Mutations in a minibinder against a flavodoxin-like protein

The target was a flavodoxin-like domain-containing protein from unclassified Anaerolineaceae.

Target sequence: MNISVIYYSKLGHSKKIAQAIADELGVKAQDIRDNPEIKDIESLYVVSGIYGGKSAPDMLEFLKTLDGQQIKQAYLLTSSGGKTTRAAELRAVLTKLGIPVAEEEFTCQGAIFLFGMGHPNKADIQNAIQFVQSVSQ

Starting binder sequence: GEKELKKFVKAFPEFKPEESLGIFKDIVEAAKQNGVKVNKKVVIALWDAMEKVFKAYGQPMASDEFEKLFKEYANKNYN

In silico complex, binder last:
């Protein structure tokens, strides 16, 4: 089974989530800044942050480089600095590439720096693992 | 805590100006969620408070482009 977990994280929030689900899936989380090769993938897990309601530009640009024929299914996991929100921009890019994207998304609130420390917390991590378990069958 | 805040300040220059504005907007939203009545005066006060935190760590907060985006945001949305 060819599974890839990719993430983009400047503050460590999405990295923490990506590492936890990659451990559950028995793979290594891959930072997009390392320009990982994404080929012949059954399931692609995309973990990224949302700030001001927008997905990270670097993740959007990385996804645009993918060969949609190499990926059978994608899943979206996000950590939001504000209100929790779906990763609509990432979904649109993946859909335009012809990659099926699971309707269910994992979302949680990340820390809002200056005011909201402690996220993602243990519950957020456990909920991300449960999401992966529920969709990976 | 103070360790997480220092990490934030140190990493902040790696954000593109648009991402930095997004983070600031999230701070404004947090204030709203905590019952603060947000107008332009409050938005400017939040910007100034953030700048003071960065100065405390010896780091400049704003690039010219981030400050430009902030002024546009504040003027368009809170008058």
């Amino acid at each position: 089974m060819n599974i890839s977990v990719i993430y983009y994280s400047k503050l460590g929030h999405s990295k923490k989530i990506a590492q936890a689900i990659a451990d559950e899936l028995g793979v290594k989380a891959q930072d997009i800044r390392d320009n990982p090769e994404i080929k012949d993938i059954e399931s692609l897990y995309v973990v990224s942050g949302i700030y001001g309601g927008k997905s990270a530009p670097d993740m959007l640009e990385f996804l645009k480089t993918l060969d949609g024929q190499q990926i059978k299914q994608a899943y979206l996991l996000t950590s939001s600095g504000g209100k929790t929100t779906r990763a609509a921009e990432l979904r649109a890019v993946l859909t335009k590439l012809g990659i099926p994207v699971a309707e269910e998304e994992f979302t949680c609130q990340g820390a809002i720096f200056l005011f909201g420390m402690g996220h993602p917390n243990k519950a957020d991590i456990q909920n991300a693992i449960q999401f992966v378990q529920s969709v990976s069958q | 805590g103070e360790k997480e805040l220092k990490k934030f300040v140190k990493a902040f220059p790696e954000f593109k100006p648009e991402e930095s504005l997004g983070i600031f907007k999230d701070i404004v939203e947090a204030a709203k969620q905590n019952g603060v009545k947000v107008n332009k005066k409050v938005v400017i006060a939040l910007w100034d408070a953030m700048e003071k935190v960065f100065k405390a760590y010896g780091q400049p907060m704003a690039s010219d482009e981030f400050e430009k985006l902030f002024k546009e945001y504040a003027n368009k949305n809170y008058n």

All structures and binding outcomes described here were computed, and none was measured.

The first mutant carried G22S, and its predicted binding was a regression from the starting design, which remained the template, the best design so far and the basis for the next mutant. Binder G22, in helix 2, had formed a backbone-to-backbone hydrogen bond with target G52. With serine there, the binder could not be placed reliably on the target. A side chain may have been hard to accommodate at so close an approach in this version of the binder, but no contacts were available to confirm that.

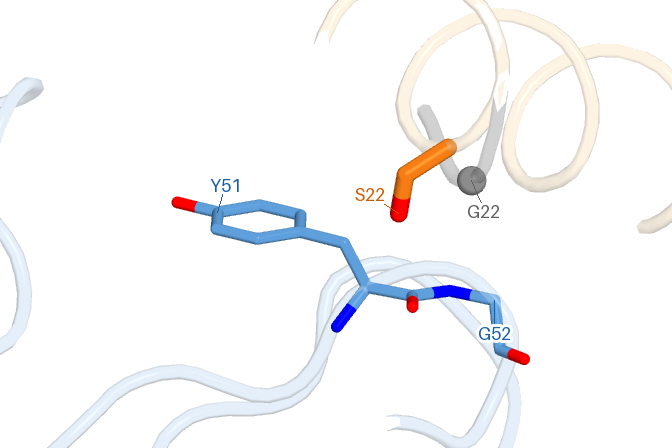
G22S overlaid on the earlier design's pose beside target Y51 and G52, with the old side chain in gray, the new one in orange and target residues in blue. Each close-up shows one of several predicted models, with close polar atoms joined by dashes; the text follows the consensus of the predictions, so the two can differ.

Next came L5F, F15R and I27V together, and the predicted verdict was a loss. In the template, L5 in helix 1 lay against target L114, loop residue F15 rested on target K10, L11 and Y51, and I27 in helix 2 only grazed target I112, F113 and F115. The mutant had no dependable binding mode. Arginine at 15 could have been repelled by target K10, although any of the mutations might have been responsible.

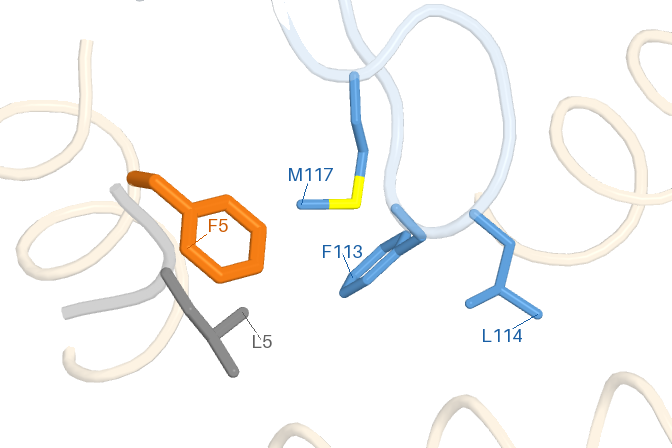
L5F with target F113, L114 and M117.

When F15L, E29Q and A49L were made, the binder was predicted to bind better. The smaller L15 kept its contact with target K10 but gave up L11 and Y51. E29 in helix 2 had hardly reached target K83, whereas Q29 settled against both G82 and K83. In helix 3, A49 had made no lasting contact, and the longer leucine reached target F113.

Elsewhere, binder D26 and I27 gained packing on target I112 and binder A31 on F115, while binder E14 left target K10 and D26 left G81. Fuller coverage of the greasy loop from I112 to F115 was a plausible source of the gain, though no mutation could be credited alone. All three were carried into the new template.

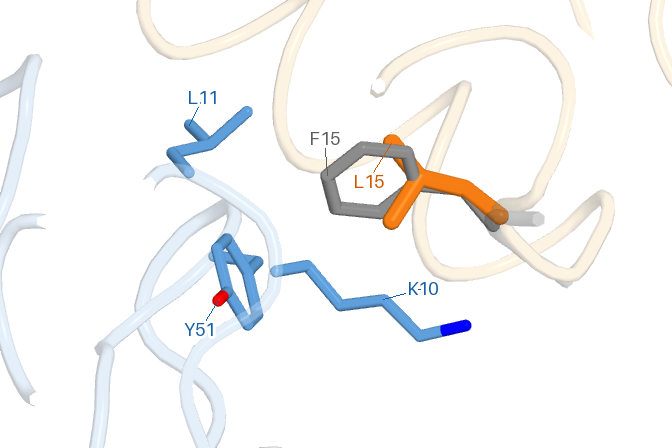
F15L with target K10, L11 and Y51.

In this binder, V53T did not appreciably alter predicted binding. V53 in helix 3 packed against target F113, and threonine did the same. The two side chains have nearly the same branched shape, which probably preserved the fit despite the added hydroxyl. The template kept valine.

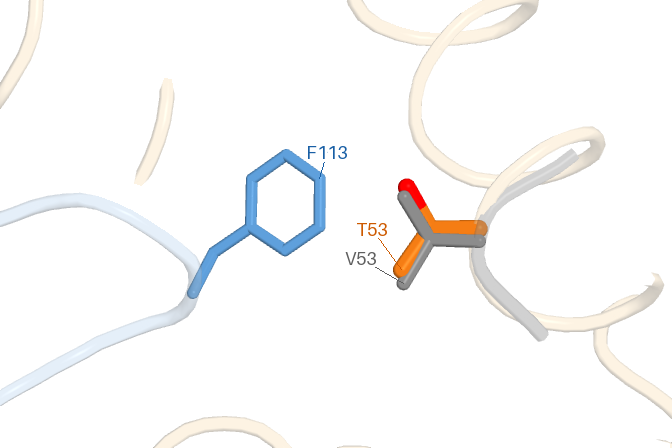
V53T with target F113.

The modelled binding of the mutant with E19D, G22Q and I23L, all in helix 2, roughly paralleled the template's. E19 had touched target P57 while sitting near the like charge of D58, and the shorter aspartate did neither. Q22 lost the backbone hydrogen bond to target G52 and only brushed Y51. L23 did not maintain the packing of isoleucine on target Y51 and I112.

Binder L15 also left target K10, and D26 left G82 and I112. In exchange, binder F12 met target K10 and L11, and Q33 hydrogen-bonded to the backbone of target G82. These gains may have offset the losses, and the template was unchanged.

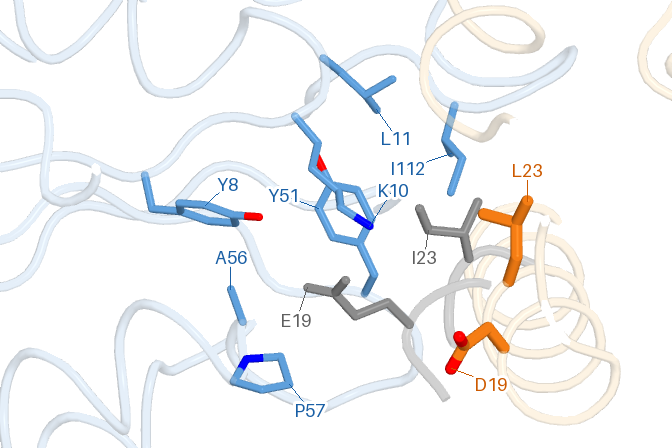
I23L and E19D with nearby target residues, including K10, L11, Y51, P57 and I112.

With L5A, A30F and A31K, predicted binding went down sharply. Binder L5 had covered target F113 and L114, while A30 and A31 in helix 2 lay against F115. No credible complex emerged. Each mutation offered a possible cause: alanine removed hydrophobic surface, phenylalanine added bulk where a methyl group had fitted, and lysine brought charge to a nonpolar contact.

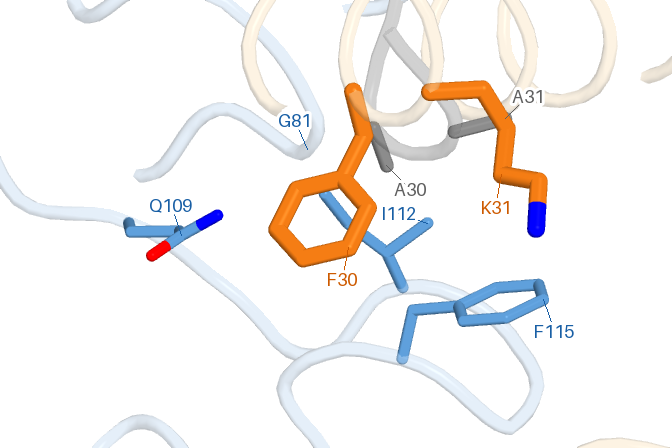
A30F and A31K with target G81, Q109, I112 and F115.

The combination of G1A, I23G and Q33H was a large predicted regression from the template, and its placement was uncertain. Binder G1 had made only glancing contact with target M117, as had Q33 with G82 and K83. I23, however, had packed on target Y51 and I112. Glycine removes that side chain and tends to destabilize a helix, making I23G the likeliest cause, though it was not tested alone.

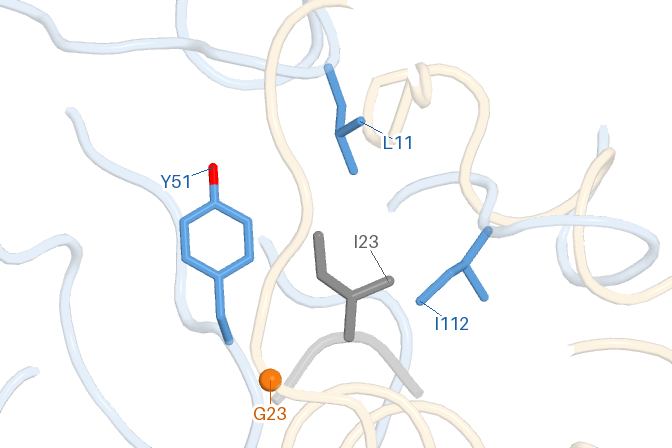
I23G overlaid on the earlier design's pose, with target L11, Y51 and I112.

For E19R, A31S and M50K, the computed verdict was a heavy loss. In the template, E19 touched target P57, A31 touched F115 and M50 in helix 3 touched F113. Arginine might have been expected to pair with target D58, but the model found no convincing pose. Putting a hydroxyl and a charge against the two phenylalanines could have outweighed any such benefit, or the arginine itself may have been unfavorable.

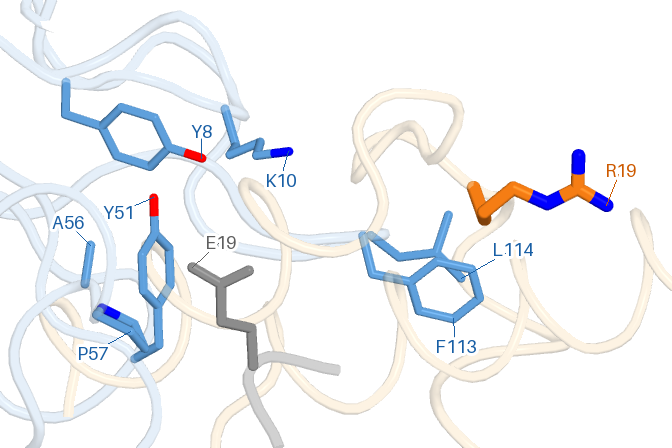
E19R overlaid on the earlier design's pose, with target residues including K10, Y51, A56 and P57.

Once E19R, D26Q and Q29E were introduced, the binder was expected to bind far worse. Besides changing the charge beside target P57 and D58, these mutations replaced D26, which hydrogen-bonded to the backbone of target G52 and packed on G82 and I112. They also undid the glutamine that lay against target G82 and K83. The binding mode was left unresolved. A short carboxylate is well suited to accepting a backbone hydrogen bond, and the longer, neutral glutamine may have fitted poorly, but E19R was again a possible contributor.

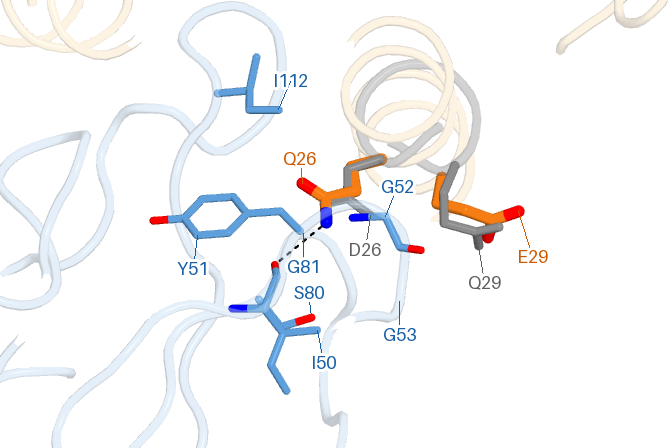
D26Q and Q29E with target residues including Y51, G52, G81 and I112.

Together, E4K, A30S and V53F greatly reduced predicted binding. E4 in helix 1 had packed on target M117 and hydrogen-bonded to the backbone of G118, an acceptor role that a lysine side chain cannot fill. Serine made the contact with target F115 more polar, and phenylalanine at 53 may have crowded target F113. With no trustworthy pose, these explanations could not be separated.

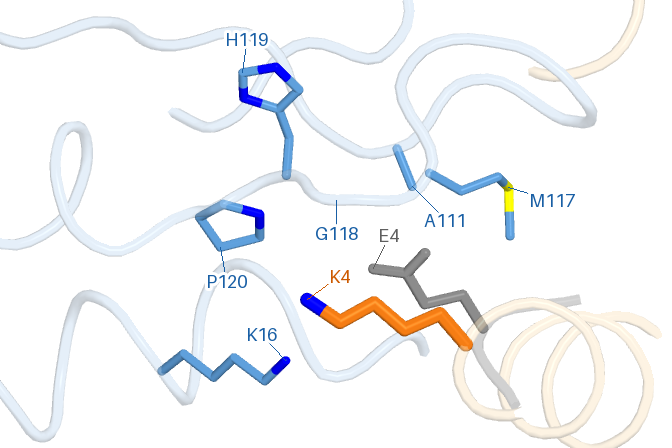
E4K with target residues including M117, G118 and H119.

The mutant bearing G1L, L5F and Q33D underperformed the template in predicted binding. L1 reached target L114 and M117, where glycine had scarcely touched M117. F5 kept the contact with target F113 but lost L114. D33 turned a marginal contact into packing on target K83 and a hydrogen bond to its backbone.

Binder A11 also picked up packing on target K10 and L11 and a backbone hydrogen bond to K10, and E19 moved clear of target D58. However, binder E4 lost its hydrogen bond to target G118, and L15 lost K10. Helix 1 may have shifted to a poorer seat, in which case the new contacts did not make up for the old ones.

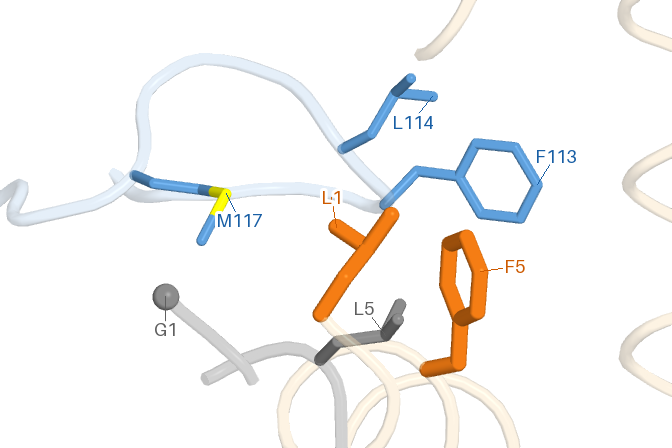
L5F and G1L with target F113, L114 and M117.

When G22S was made in the current template, predicted binding went up. Glycine had offered its backbone hydrogen bond to target G52, whereas serine packed against the ring of target Y51. Binder E19 also came to rest on target K10. This was the mutation that had hurt the starting design, so its effect depended on the background. F15L, E29Q and A49L may have seated the binder in a way that left room for a small side chain. S22 joined the template.

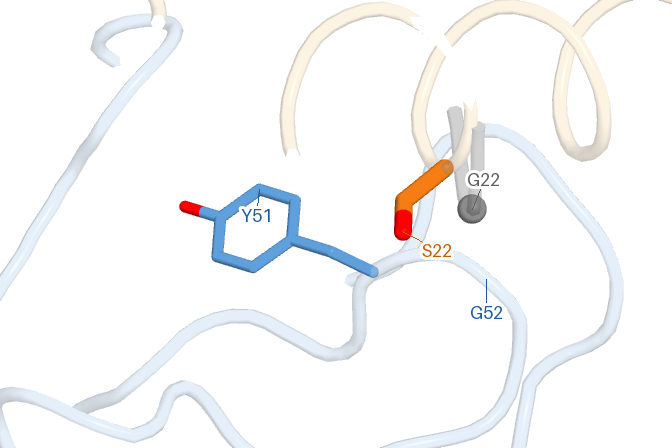
G22S with target Y51 and G52.

The set of E4I, E19Q and A30S marked a steep predicted regression from the new template, with no well-defined complex. Isoleucine could not reproduce the side-chain hydrogen bond from binder E4 to target G118. E19 now formed a salt bridge with target K10, which glutamine would forfeit even while easing repulsion from D58. Serine again replaced the alanine against target F115. Any of these changes could have mattered.

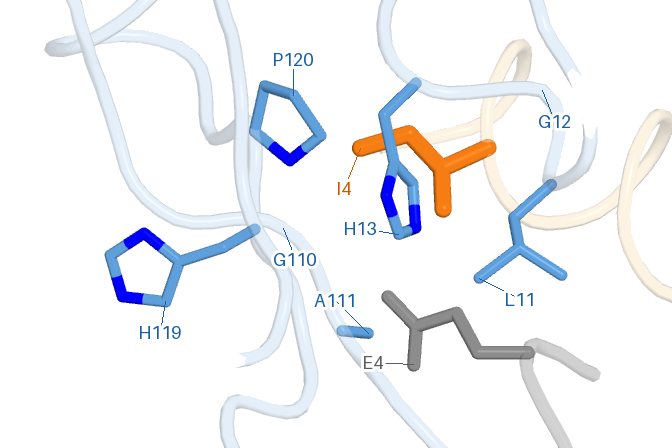
E4I overlaid on the earlier design's pose, with target residues including L11, A111, H119 and P120.

L5H, A30S and N34I were assessed next, and the predicted verdict was a severe loss. Binder L5 had packed on target F113 and L114, and both A30 and N34 on F115. The mutant could not be positioned with confidence. Histidine and serine added polarity against hydrophobic side chains, a likely cost, and whether isoleucine at 34 suited F115 remained unknown.

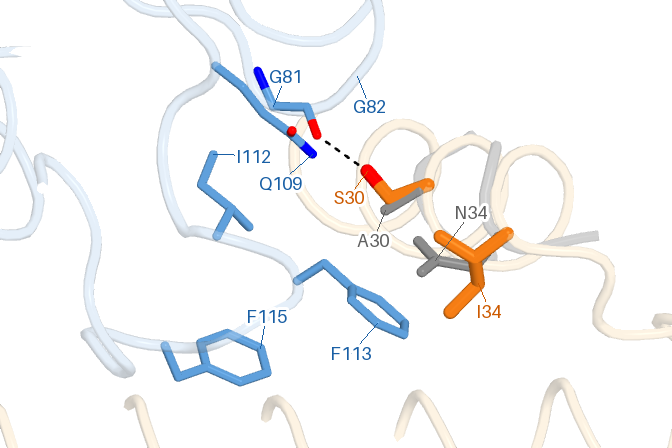
A30S and N34I with target residues including I112, F113 and F115.

Given L5M, S22N and M50Y, the binder was predicted to bind much worse, again without a reliable pose. Binder L5 and M50 had both packed on target F113, with L5 also on L114, and S22 had rested on Y51. Methionine and tyrosine can both make hydrophobic contacts, so the problem may have been shape. The former contacts did not single out a cause.

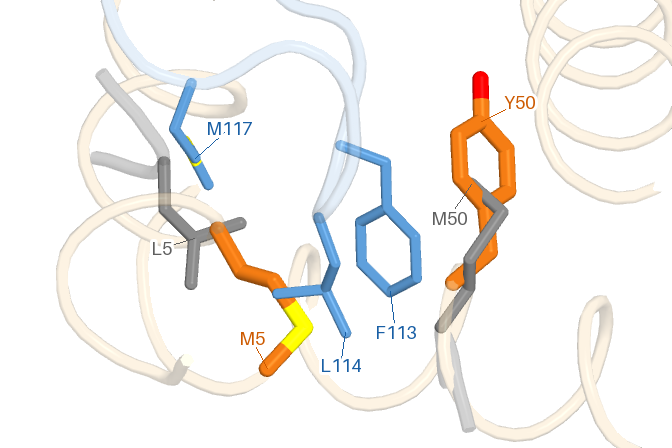
L5M and M50Y overlaid on the earlier design's pose, with target F113, L114 and M117.

In this binder, E4L, E19Q and Q33F cut predicted binding drastically. The mutations removed the carboxylates that engaged the backbone of target G118 and the side chain of K10, and put a large ring where Q33 had skimmed target G82 and K83. No clear binding mode survived. The resemblance to the mutant with E4I and E19Q suggested that at least one of these glutamates was important.

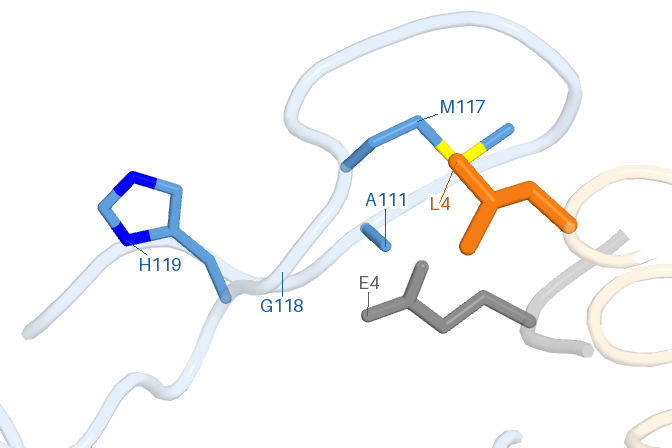
E4L overlaid on the earlier design's pose, with target A111, M117, G118 and H119.

The predicted binding of the N75D mutant was about level with the template's. Position 75 lay in helix 4, and neither asparagine nor aspartate made a persistent contact with the target. The added charge was probably too remote to matter, and it was not kept.

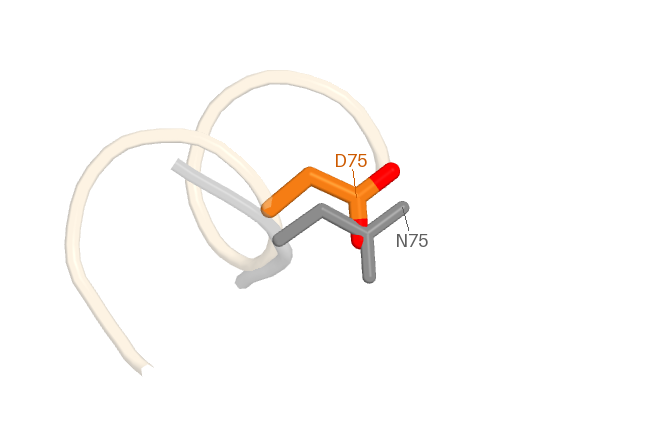
N75D, with no target residue close enough to be drawn.

With P13A, I27V and W47Y, predicted binding went up. Neither position 13 in helix 1 nor position 47 in helix 3 held a contact with the target before or after. The smaller V27 stayed on target I112 and F113 but no longer reached F115, and binder D26 lost its packing on I112. The contacts did not explain the gain. Replacing a helical proline or adjusting the binder's internal packing might have helped, but these effects were not isolated. All three mutations were kept.

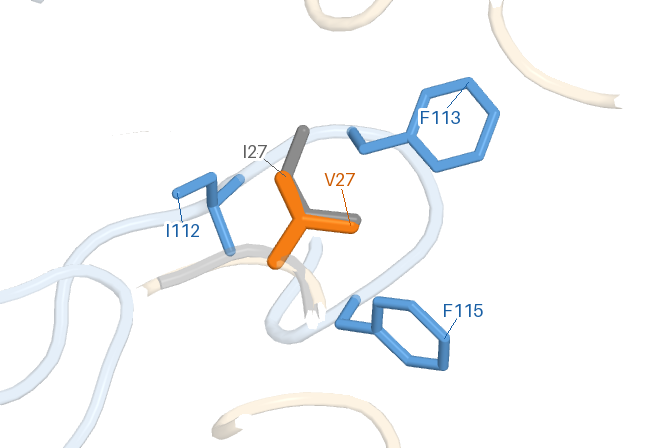
I27V with target I112, F113 and F115.

That mutant was the best design overall, with a confidently modelled interface and predicted binding far better than the start. It carried P13A, F15L, G22S, I27V, E29Q, W47Y and A49L.

Final binder sequence: GEKELKKFVKAFAELKPEESLSIFKDVVQAAKQNGVKVNKKVVIALYDLMEKVFKAYGQPMASDEFEKLFKEYANKNYN

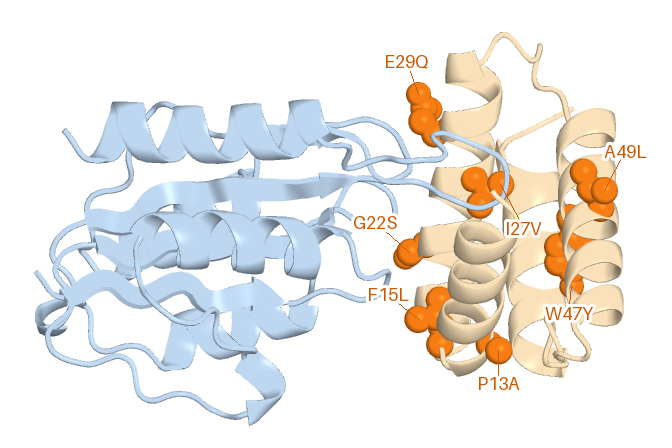
The whole final complex, with the target in pale blue, the binder in pale orange and side chains that differ from the start as orange spheres.

The predictions favored a binder that enclosed the target's hydrophobic loop from I112 to F115. Target F113 was its center, surrounded by binder L5, F8, V27, L46, L49, M50 and V53, with L5 also covering L114. Binder F8 and I23 bridged target L11 and I112, and L15 lay on K10. Mostly aliphatic side chains suited this surface, and threonine was tolerated at 53. Target F115 was met by the small A30 and A31, together with N34.

Around this patch, the predictions favored carboxylates: binder E4 for the backbone of target G118, D26 for the backbone of G52, and E19 for K10. Glutamines at 29 and 33 served the target's G82 and K83 loop, with Q33 hydrogen-bonded to the G82 backbone in the final model. That model also had S22 packed on target Y51 with the backbone hydrogen bond to G52 in place, although serine helped only in the later background.

The predictions disfavored mutants that replaced E4, L5, D26, A30, A31 or M50, put arginine at 15 or 19 or phenylalanine at 53, or stripped the side chain from 23. Because those mutations all came in groups, they marked risks rather than individually established requirements.